The starting design is a 64-residue minibinder set against a metallopeptidase family protein from Bacillota. Its first strand pairs with the edge of a target sheet, while its helices and loops lie along a neighbouring target helix.

Target sequence: MMLSIERVNQLLDEAVEDYPPQLLRQLTGGIVLLEDTVPDPDAGAEVYVLGEYCWDGLGRYIRLYYGSFAAVLSQEPEEVWAEELRRTLRHELTHHVEGLAGERSLERRDARQLEAFRSAGAYPPGGAGEEA

Starting design: MSSDSSLRLARRDGEIIIIFPNGDQIKRKDFEKLSPRAKAEREAEQYENLSKELLELLIKLFSR

Modelled complex:
Amino acid sequence: MMLSIERVNQLLDEAVEDYPPQLLRQLTGGIVLLEDTVPDPDAGAEVYVLGEYCWDGLGRYIRLYYGSFAAVLSQEPEEVWAEELRRTLRHELTHHVEGLAGERSLERRDARQLEAFRSAGAYPPGGAGEEA
Amino acid sequence: MSSDSSLRLARRDGEIIIIFPNGDQIKRKDFEKLSPRAKAEREAEQYENLSKELLELLIKLFSR
Repeated sequence: MMLSIERVNQLLDEAVEDYPPQLLRQLTGGIVLLEDTVPDPDAGAEVYVLGEYCWDGLGRYIRLYYGSFAAVLSQEPEEVWAEELRRTLRHELTHHVEGLAGERSLERRDARQLEAFRSAGAYPPGGAGEEA
Repeated sequence: MSSDSSLRLARRDGEIIIIFPNGDQIKRKDFEKLSPRAKAEREAEQYENLSKELLELLIKLFSR
């Protein structure tokens, strides 16, 4: 069945409720459901891009392409649309979580740098000598 | 992988194909038959730096 963009937006709102509100507040540009259909001609005429995670000077935001979902799912039951929306949203939010974890790893960076040097064999542990 | 992680879909011969960012493909029906852990592991292959916290989140989301 062909779902309206309004119905797809409702399904998206439901999918968003699976996630902690704190995670969503850090997505400062929000999630945008666009009417666009975004084909990928490099992978064939019937391949469509569903969404993008963006992290740039405008903040962190997700773009989802209603036209791309409609191009592939127009003859599928609503439950299939809901499943693919959830899959796409999960995919894009996973990039967001990965980016947030990168910001929080500043405190752990020194420990990782020391471990990377030891693993690479660049210097022995405690290379300046023993410490009491 | 040089592509920036877009998930794609295609319709081929009446089937819906999931195309992962690394170019791997699976029929949607075959993906849905995977266990929650197998689904999470299949998606985890698409990320270069996957934390344990993120993997556990993916497993929980697929376990419902």

Binder L7 and L9 make backbone hydrogen bonds with target L50 and Y48. Along the target helix, binder R28, E32 and E43 meet a charged stretch running from E83 to R90, and binder Y47 rests on target H91, T94 and H95. All structures here are computed, and each verdict on a mutation's effect on binding comes from calculation, not measurement.

The first mutant combines S5Q, E43D and L61R. Originally S5 hydrogen-bonds to target H91 and H95, E43 pairs with target R90, and L61 lies against target Y19 and R90. The modelled interaction stays about the same, so the starting design remains the running best. D43 keeps the salt bridge, Q5 bonds to both histidines through its backbone, and R61 makes little contact, suggesting that the leucine's packing is dispensable.

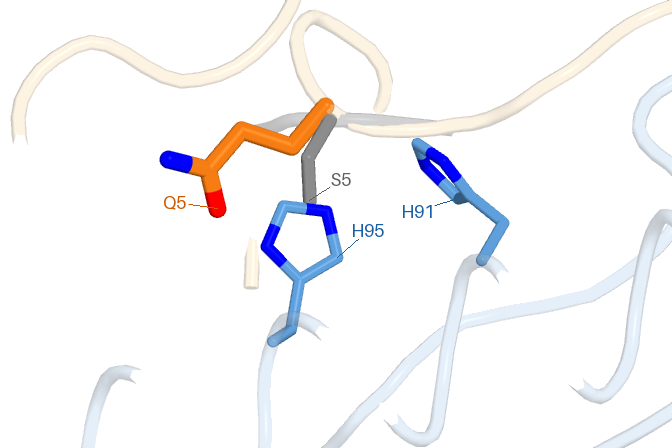
S5Q beside target H91 and H95, with the old side chain gray, the new one orange and target residues blue. Only one of the repeated predictions is pictured each time, with dashes for its possible hydrogen bonds; the text follows the consensus of the predictions, so the two can differ.

I16M, R28L and N49K come together. I16 touches target V72 and E76, R28 forms salt bridges with target E83 and E84, and the N49 backbone bonds to target E98. This mutant is expected to be a far weaker binder. It cannot be placed reliably on the target, so lost charge pairing at position 28 is only a possible cause.

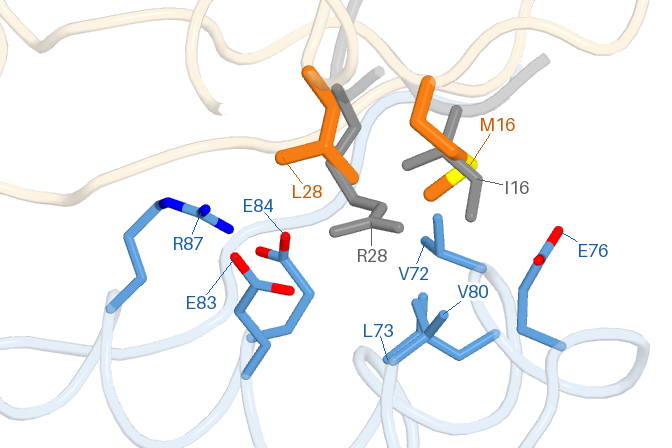
R28L and I16M near target V72, E76, E83 and E84.

S2N changes a residue with no lasting contact, while Y47H replaces the tyrosine hydrogen-bonded to target H91. The pair is computed to be favorable and enters the running best. H47 stays against target T94 and H95 and hydrogen-bonds to target E98, while E43 shifts from target R90 to H91. The smaller polar ring probably suits this site, although its effect is not separated from that of S2N.

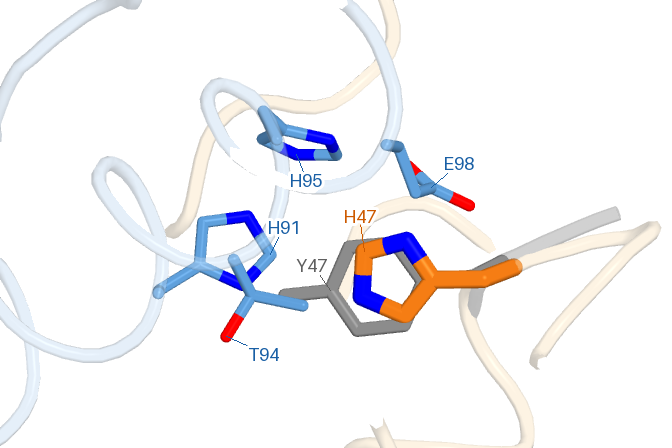
Y47H among target H91, T94, H95 and E98.

In the binder's third helix, L57Y enlarges a leucine that only grazes target V97. Predicted binding is essentially unchanged, and the leucine stays. The tyrosine merely brushes target Y19, P20 and L23, as might be expected at the rim of an interface.

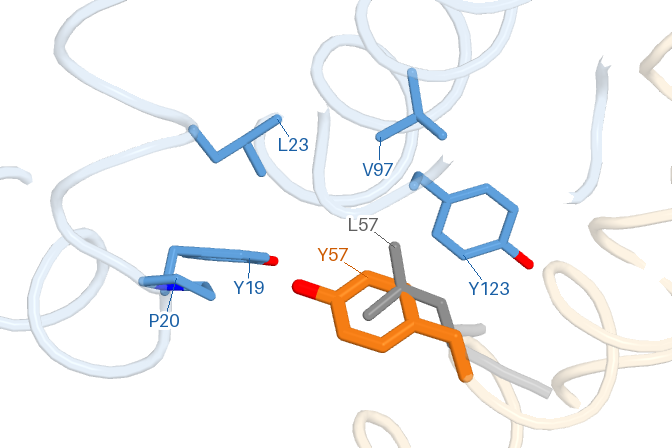
L57Y near target Y19, P20, L23 and V97.

A10M alters a strand residue resting on target V47, and E43F replaces the glutamate now bonded to target H91. The modelled interaction gets weaker. M10 still meets target V47, and F43 lies against target R87, R90 and H91. A plausible cost is that phenylalanine offers this polar, basic patch neither a charge nor the glutamate's hydrogen bond.

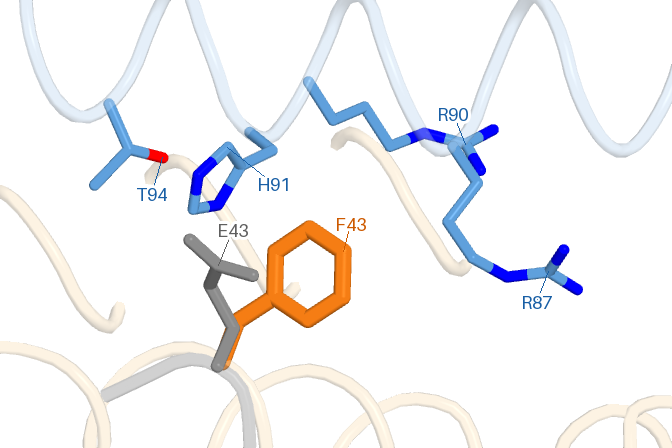
E43F beside target R87, R90, H91 and T94.

L58V shortens a third-helix residue that currently touches target T94. The change is computed to be neutral and is not kept. Valine just reaches target V97, while binder L50 settles against target E98, perhaps offsetting the lost packing.

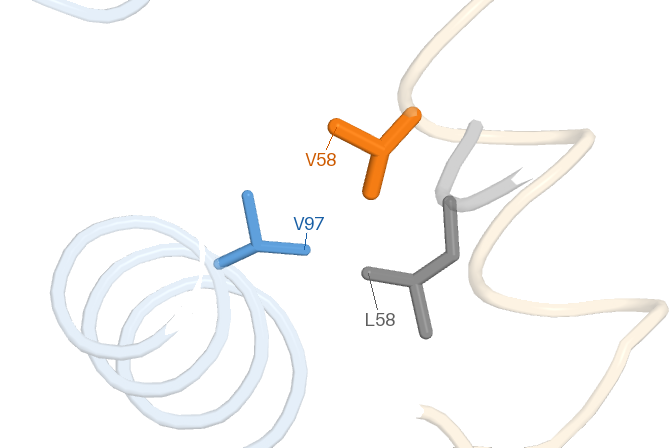
L58V near target V97, with the old binder laid onto the new pose.

In the first helix, F31M replaces a ring that leans on target R87. By the model, this mutant is more likely to bind, and it becomes the running best. Methionine itself scarcely contacts the arginine, but E43 leaves target H91 to form salt bridges with target R87 and R90. The benefit seems indirect: removing the rigid ring may let these charges meet.

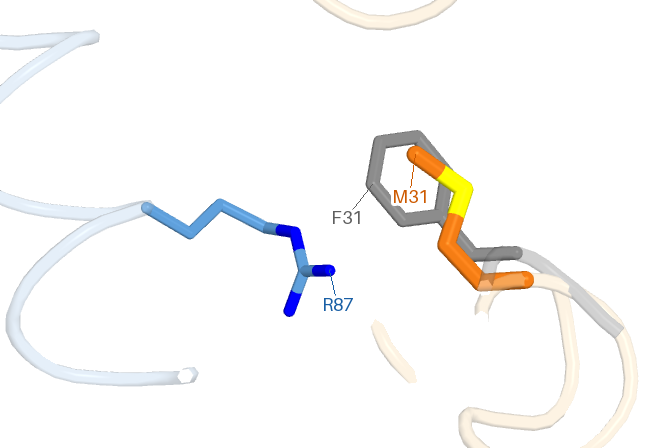
F31M beside target R87.

R8Q is paired with L50F. R8 forms a salt bridge with target D40 and lies along target V47, Y48 and V49, while binder L50 touches target E98. The combination is computed to be unfavorable. Q8 retains the packing but offers target D40 only a hydrogen bond, and F50 finds no stable partner. Either loss could be responsible.

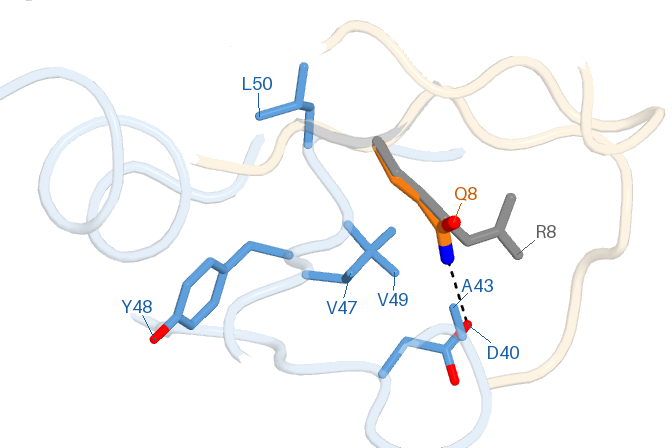
R8Q with target D40, V47, Y48 and V49.

E43R reverses the charge of the second-helix residue that bridges target R87 and R90. The modelled interaction gets much weaker. R43 sits close to target R90, so repulsion apparently replaces attraction. This reading fits both the tolerated aspartate mutant and the disfavored phenylalanine mutant.

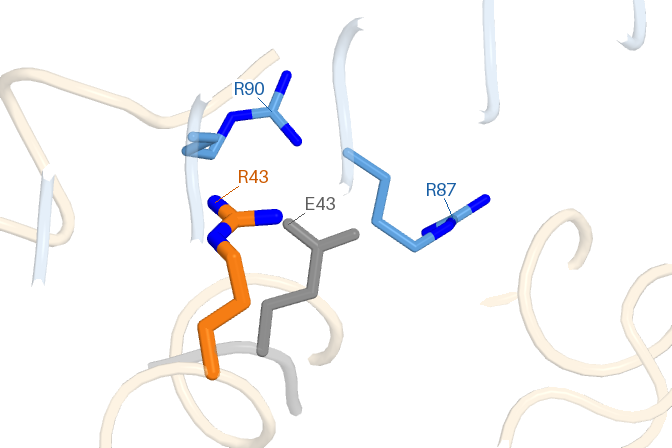
E43R beside target R87 and R90.

Another mutant carries S3I, S6G and Q46N. S3 has no regular partner, S6 hydrogen-bonds to the backbone of target G51, and Q46 skims target H91. It is expected to be a weaker binder. I3 reaches target E52 and N2 pairs with target W55, but the S6 hydrogen bond and the E43 salt bridges disappear. Those losses, perhaps with glycine's flexibility, appear to outweigh the gains.

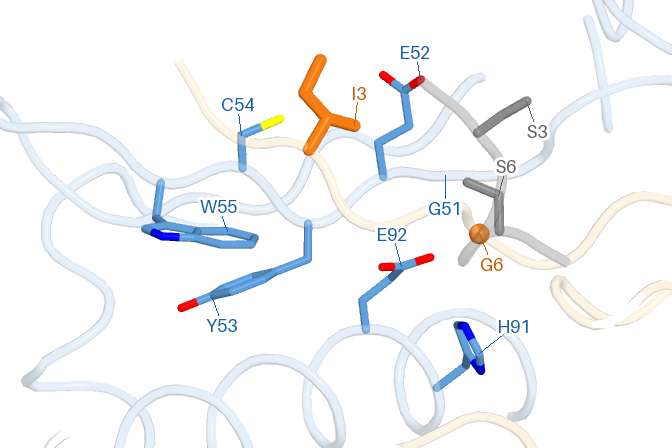
S6G and S3I near target G51, E52, W55 and H91.

D4F puts an aromatic ring in the N-terminal loop, where the aspartate now makes no persistent contact. The mutation is computed to be unfavorable. F4 lies against target Y53, W55 and H95, and the backbones of F4 and N2 pair with the target strand. E43 meanwhile loses its salt bridges, so this way of seating the loop may compromise the fit elsewhere.

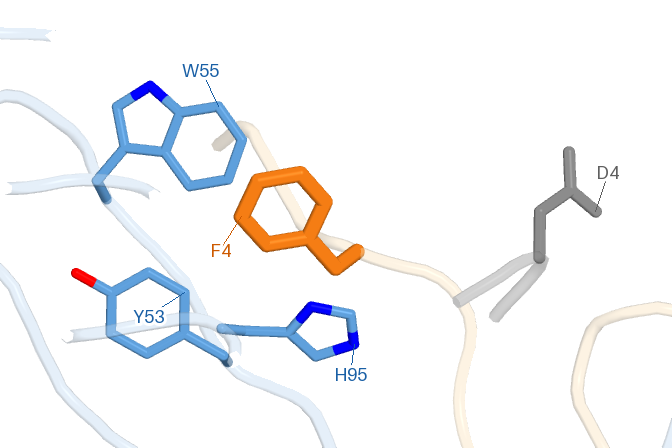
D4F with target Y53, W55 and H95, the old binder overlaid on the new pose.

S6N, L7Y and I18A alter the serine bonded to target G51, the leucine lying on target R87 and H91, and the isoleucine also touching R87. By the model, the mutant is far less likely to bind. Y7 preserves the backbone pairing, but N6 moves to target V49, A18 loses contact, and the E43 salt bridges break. Redistributing bulk around target R87 may spoil the fit, though no mutation can be singled out.

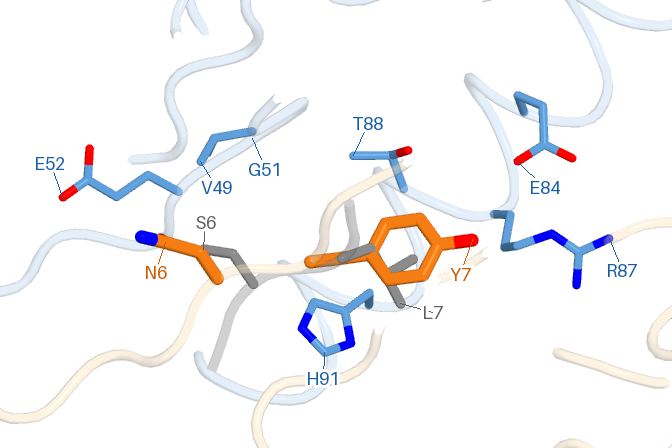
L7Y and S6N near target V49, G51, R87 and H91.

S5R, R11Y and E43W change three polar sites. The S5 backbone bonds to target H91 and H95, R11 engages target E76 and the V72 backbone, and E43 pairs with target R87 and R90. The set is computed to be strongly unfavorable. R5 and Y11 make only glancing contact, while W43 rests on target R90 and H91 and hydrogen-bonds to target T94. That probably falls short of replacing the lost charge pairs.

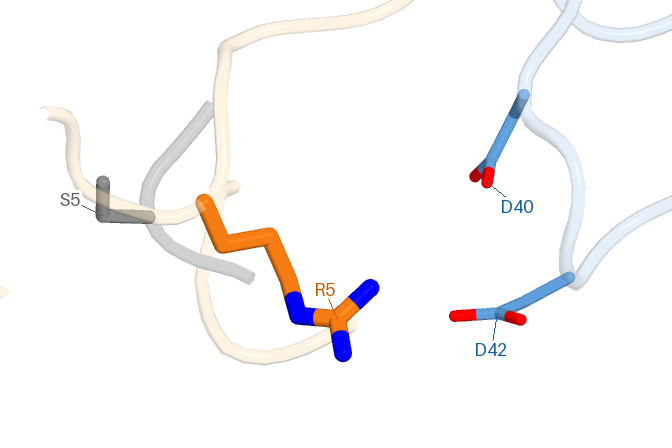
S5R with target D40 and D42, the old binder overlaid on the new pose.

H47Y restores the original tyrosine, alongside M31I and L50I. H47 spans target H91, T94, H95 and E98, M31 grazes target R87, and binder L50 touches target E98. The modelled interaction gets weaker. I31 remains peripheral, Y47 bonds to target H91 but misses E98, and I50 hardly reaches that glutamate. Together with the earlier Y47H mutant, this suggests that contact with target E98 is useful.

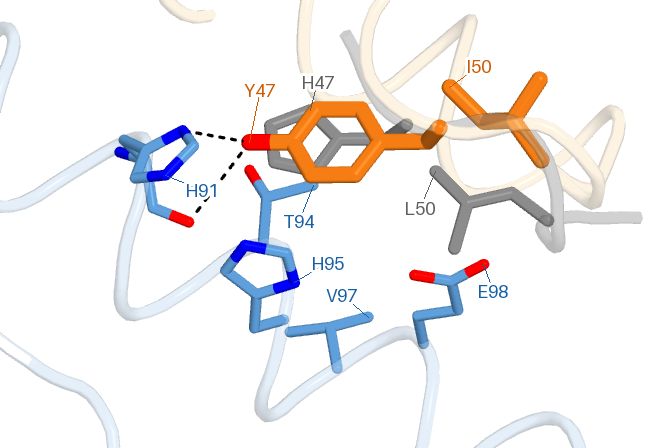
H47Y and L50I near target H91, T94, H95 and E98.

E32S removes a first-helix charge that pairs with target R87 but also lies near target E83 and E84. The mutant is expected to bind about as well, and E32 is retained. Serine hydrogen-bonds to target E83, and E43 trades its salt bridges for a bond to target H91. Relief of repulsion may balance the losses, so those bridges alone do not seem to decide an outcome.

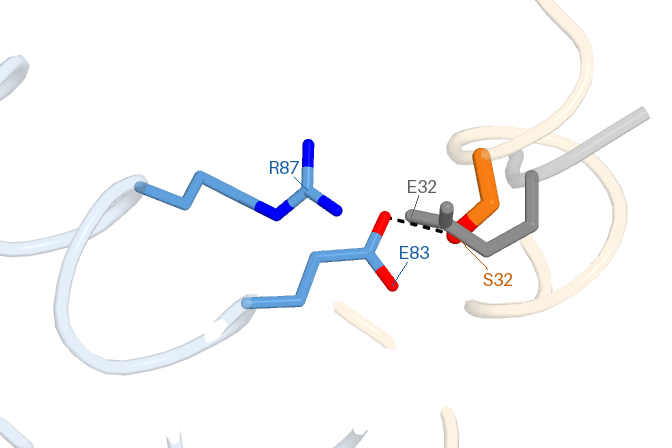
E32S beside target E83 and R87.

S6N returns with I16Y and R28Y. In the running best, S6 bonds to target G51, I16 nestles against target V72, L73 and E76, and R28 meets target V80 and E84. This mutant is much less likely to bind, by the model. No dependable pose emerges, so contacts cannot explain the result, though it echoes the earlier mutant that changed both I16 and R28.

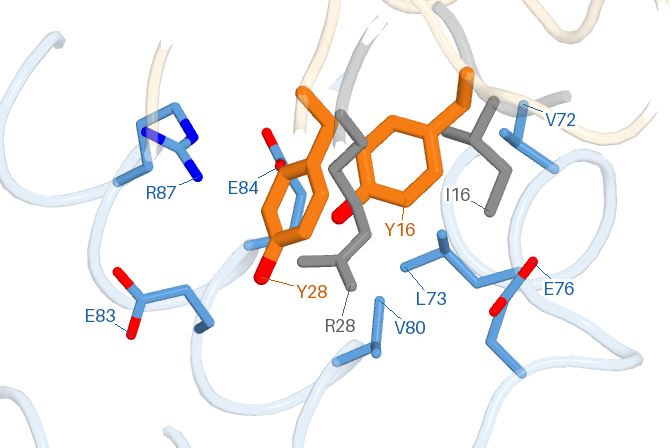
I16Y and R28Y near target V72, L73, V80 and E84.

S6A, L9S and L58M affect the serine's bond to target G51, the strand leucine against target L50, V72 and L73, and the helix leucine on target T94. Together they are computed to be unfavorable. M58 keeps its contact and S9 its backbone pairing, but S9 no longer reaches target L73, A6 lacks the bonding hydroxyl, and the E43 salt bridges are lost. A small polar residue probably covers the hydrophobic patch poorly.

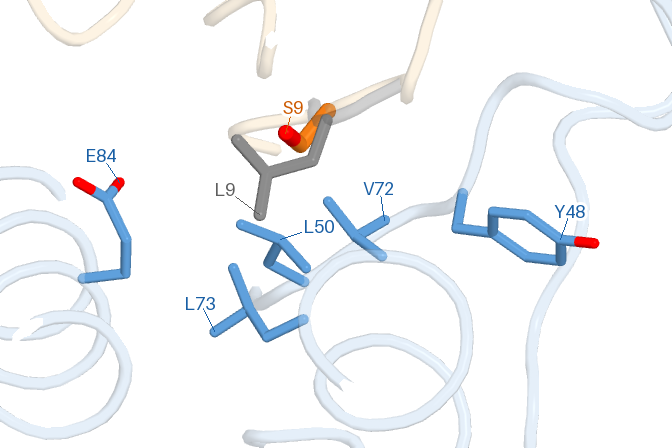
L9S among target Y48, L50, V72 and L73.

S3I and D4F now appear together with K52P, in the third helix. None of the three old residues has a steady partner on the target. The mutant is expected to be a stronger binder and becomes the running best. I3 and P52 make no lasting contact, F4 rests on target Y53, W55 and H95, and S5 gains a hydrogen bond to target H91. Unlike D4F alone, this combination adds no backbone pairing and preserves the E43 salt bridges. The accompanying mutations may let the ring settle without disturbing the rest.

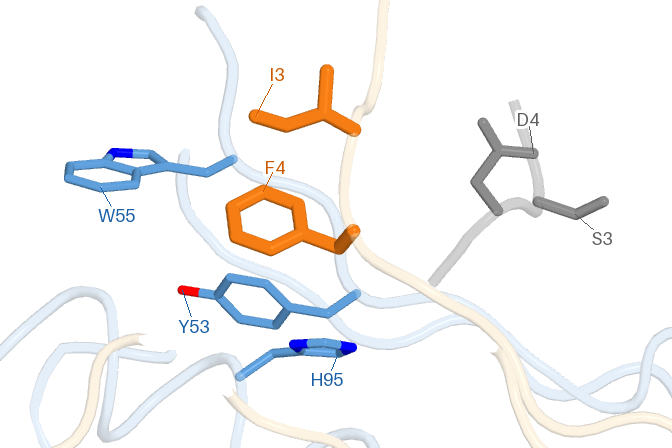
D4F and S3I with target Y53, W55 and H95, the old binder overlaid on the new pose.

I16D, L54M and L58N replace the isoleucine on target V72, L73 and E76 and two leucines on target V97. The modelled interaction gets weaker. M54 keeps its contact, N58 only brushes target T94, and D16 brings a negative charge beside target E76, while R28 switches from target E84 to E76. Repulsion and reduced hydrophobic cover are both likely contributors.

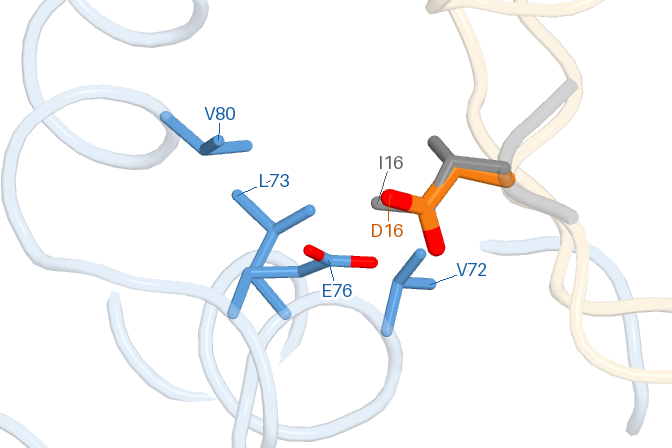
I16D near target V72, L73, E76 and V80.

The best design overall carries S2N, S3I, D4F, F31M, Y47H and K52P. Its interface is modelled with confidence, and it is expected to be a far stronger binder than the starting design.

Final design: MNIFSSLRLARRDGEIIIIFPNGDQIKRKDMEKLSPRAKAEREAEQHENLSPELLELLIKLFSR

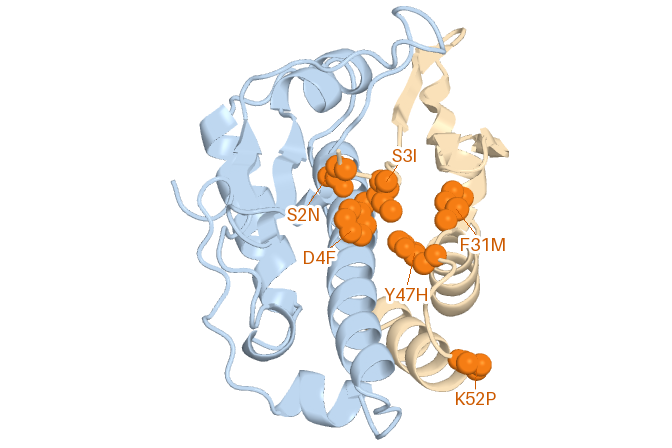
The final complex, with the target pale blue, the binder pale orange and side chains that differ from the start as orange spheres.

Against this target, the predictions favor a binder strand that pairs with target Y48 and L50, with leucines at binder positions 7 and 9, serine at 6, and isoleucine at 16 to help cover target V72 and L73. They also favor complementary charges: arginines at 8, 11 and 28 facing target D40, E76 and E84, and an acid at 43 facing target R87 and R90, with methionine preferred over phenylalanine at 31. Positions 31 and 43 are supported by single mutations, while the other preferences are inferred from combinations.

Histidine at 47 appears to suit target H95 and E98, and phenylalanine at 4 can cover target Y53 and W55, though it is favored only alongside I3 and P52. Positions 32, 57, 58 and 61 tolerate some change. The predictions argue against a basic or aromatic residue at 43, small polar residues at 9 or 16, replacing I16 and R28 together, and adding contacts at the N-terminus at the expense of those along the target helix.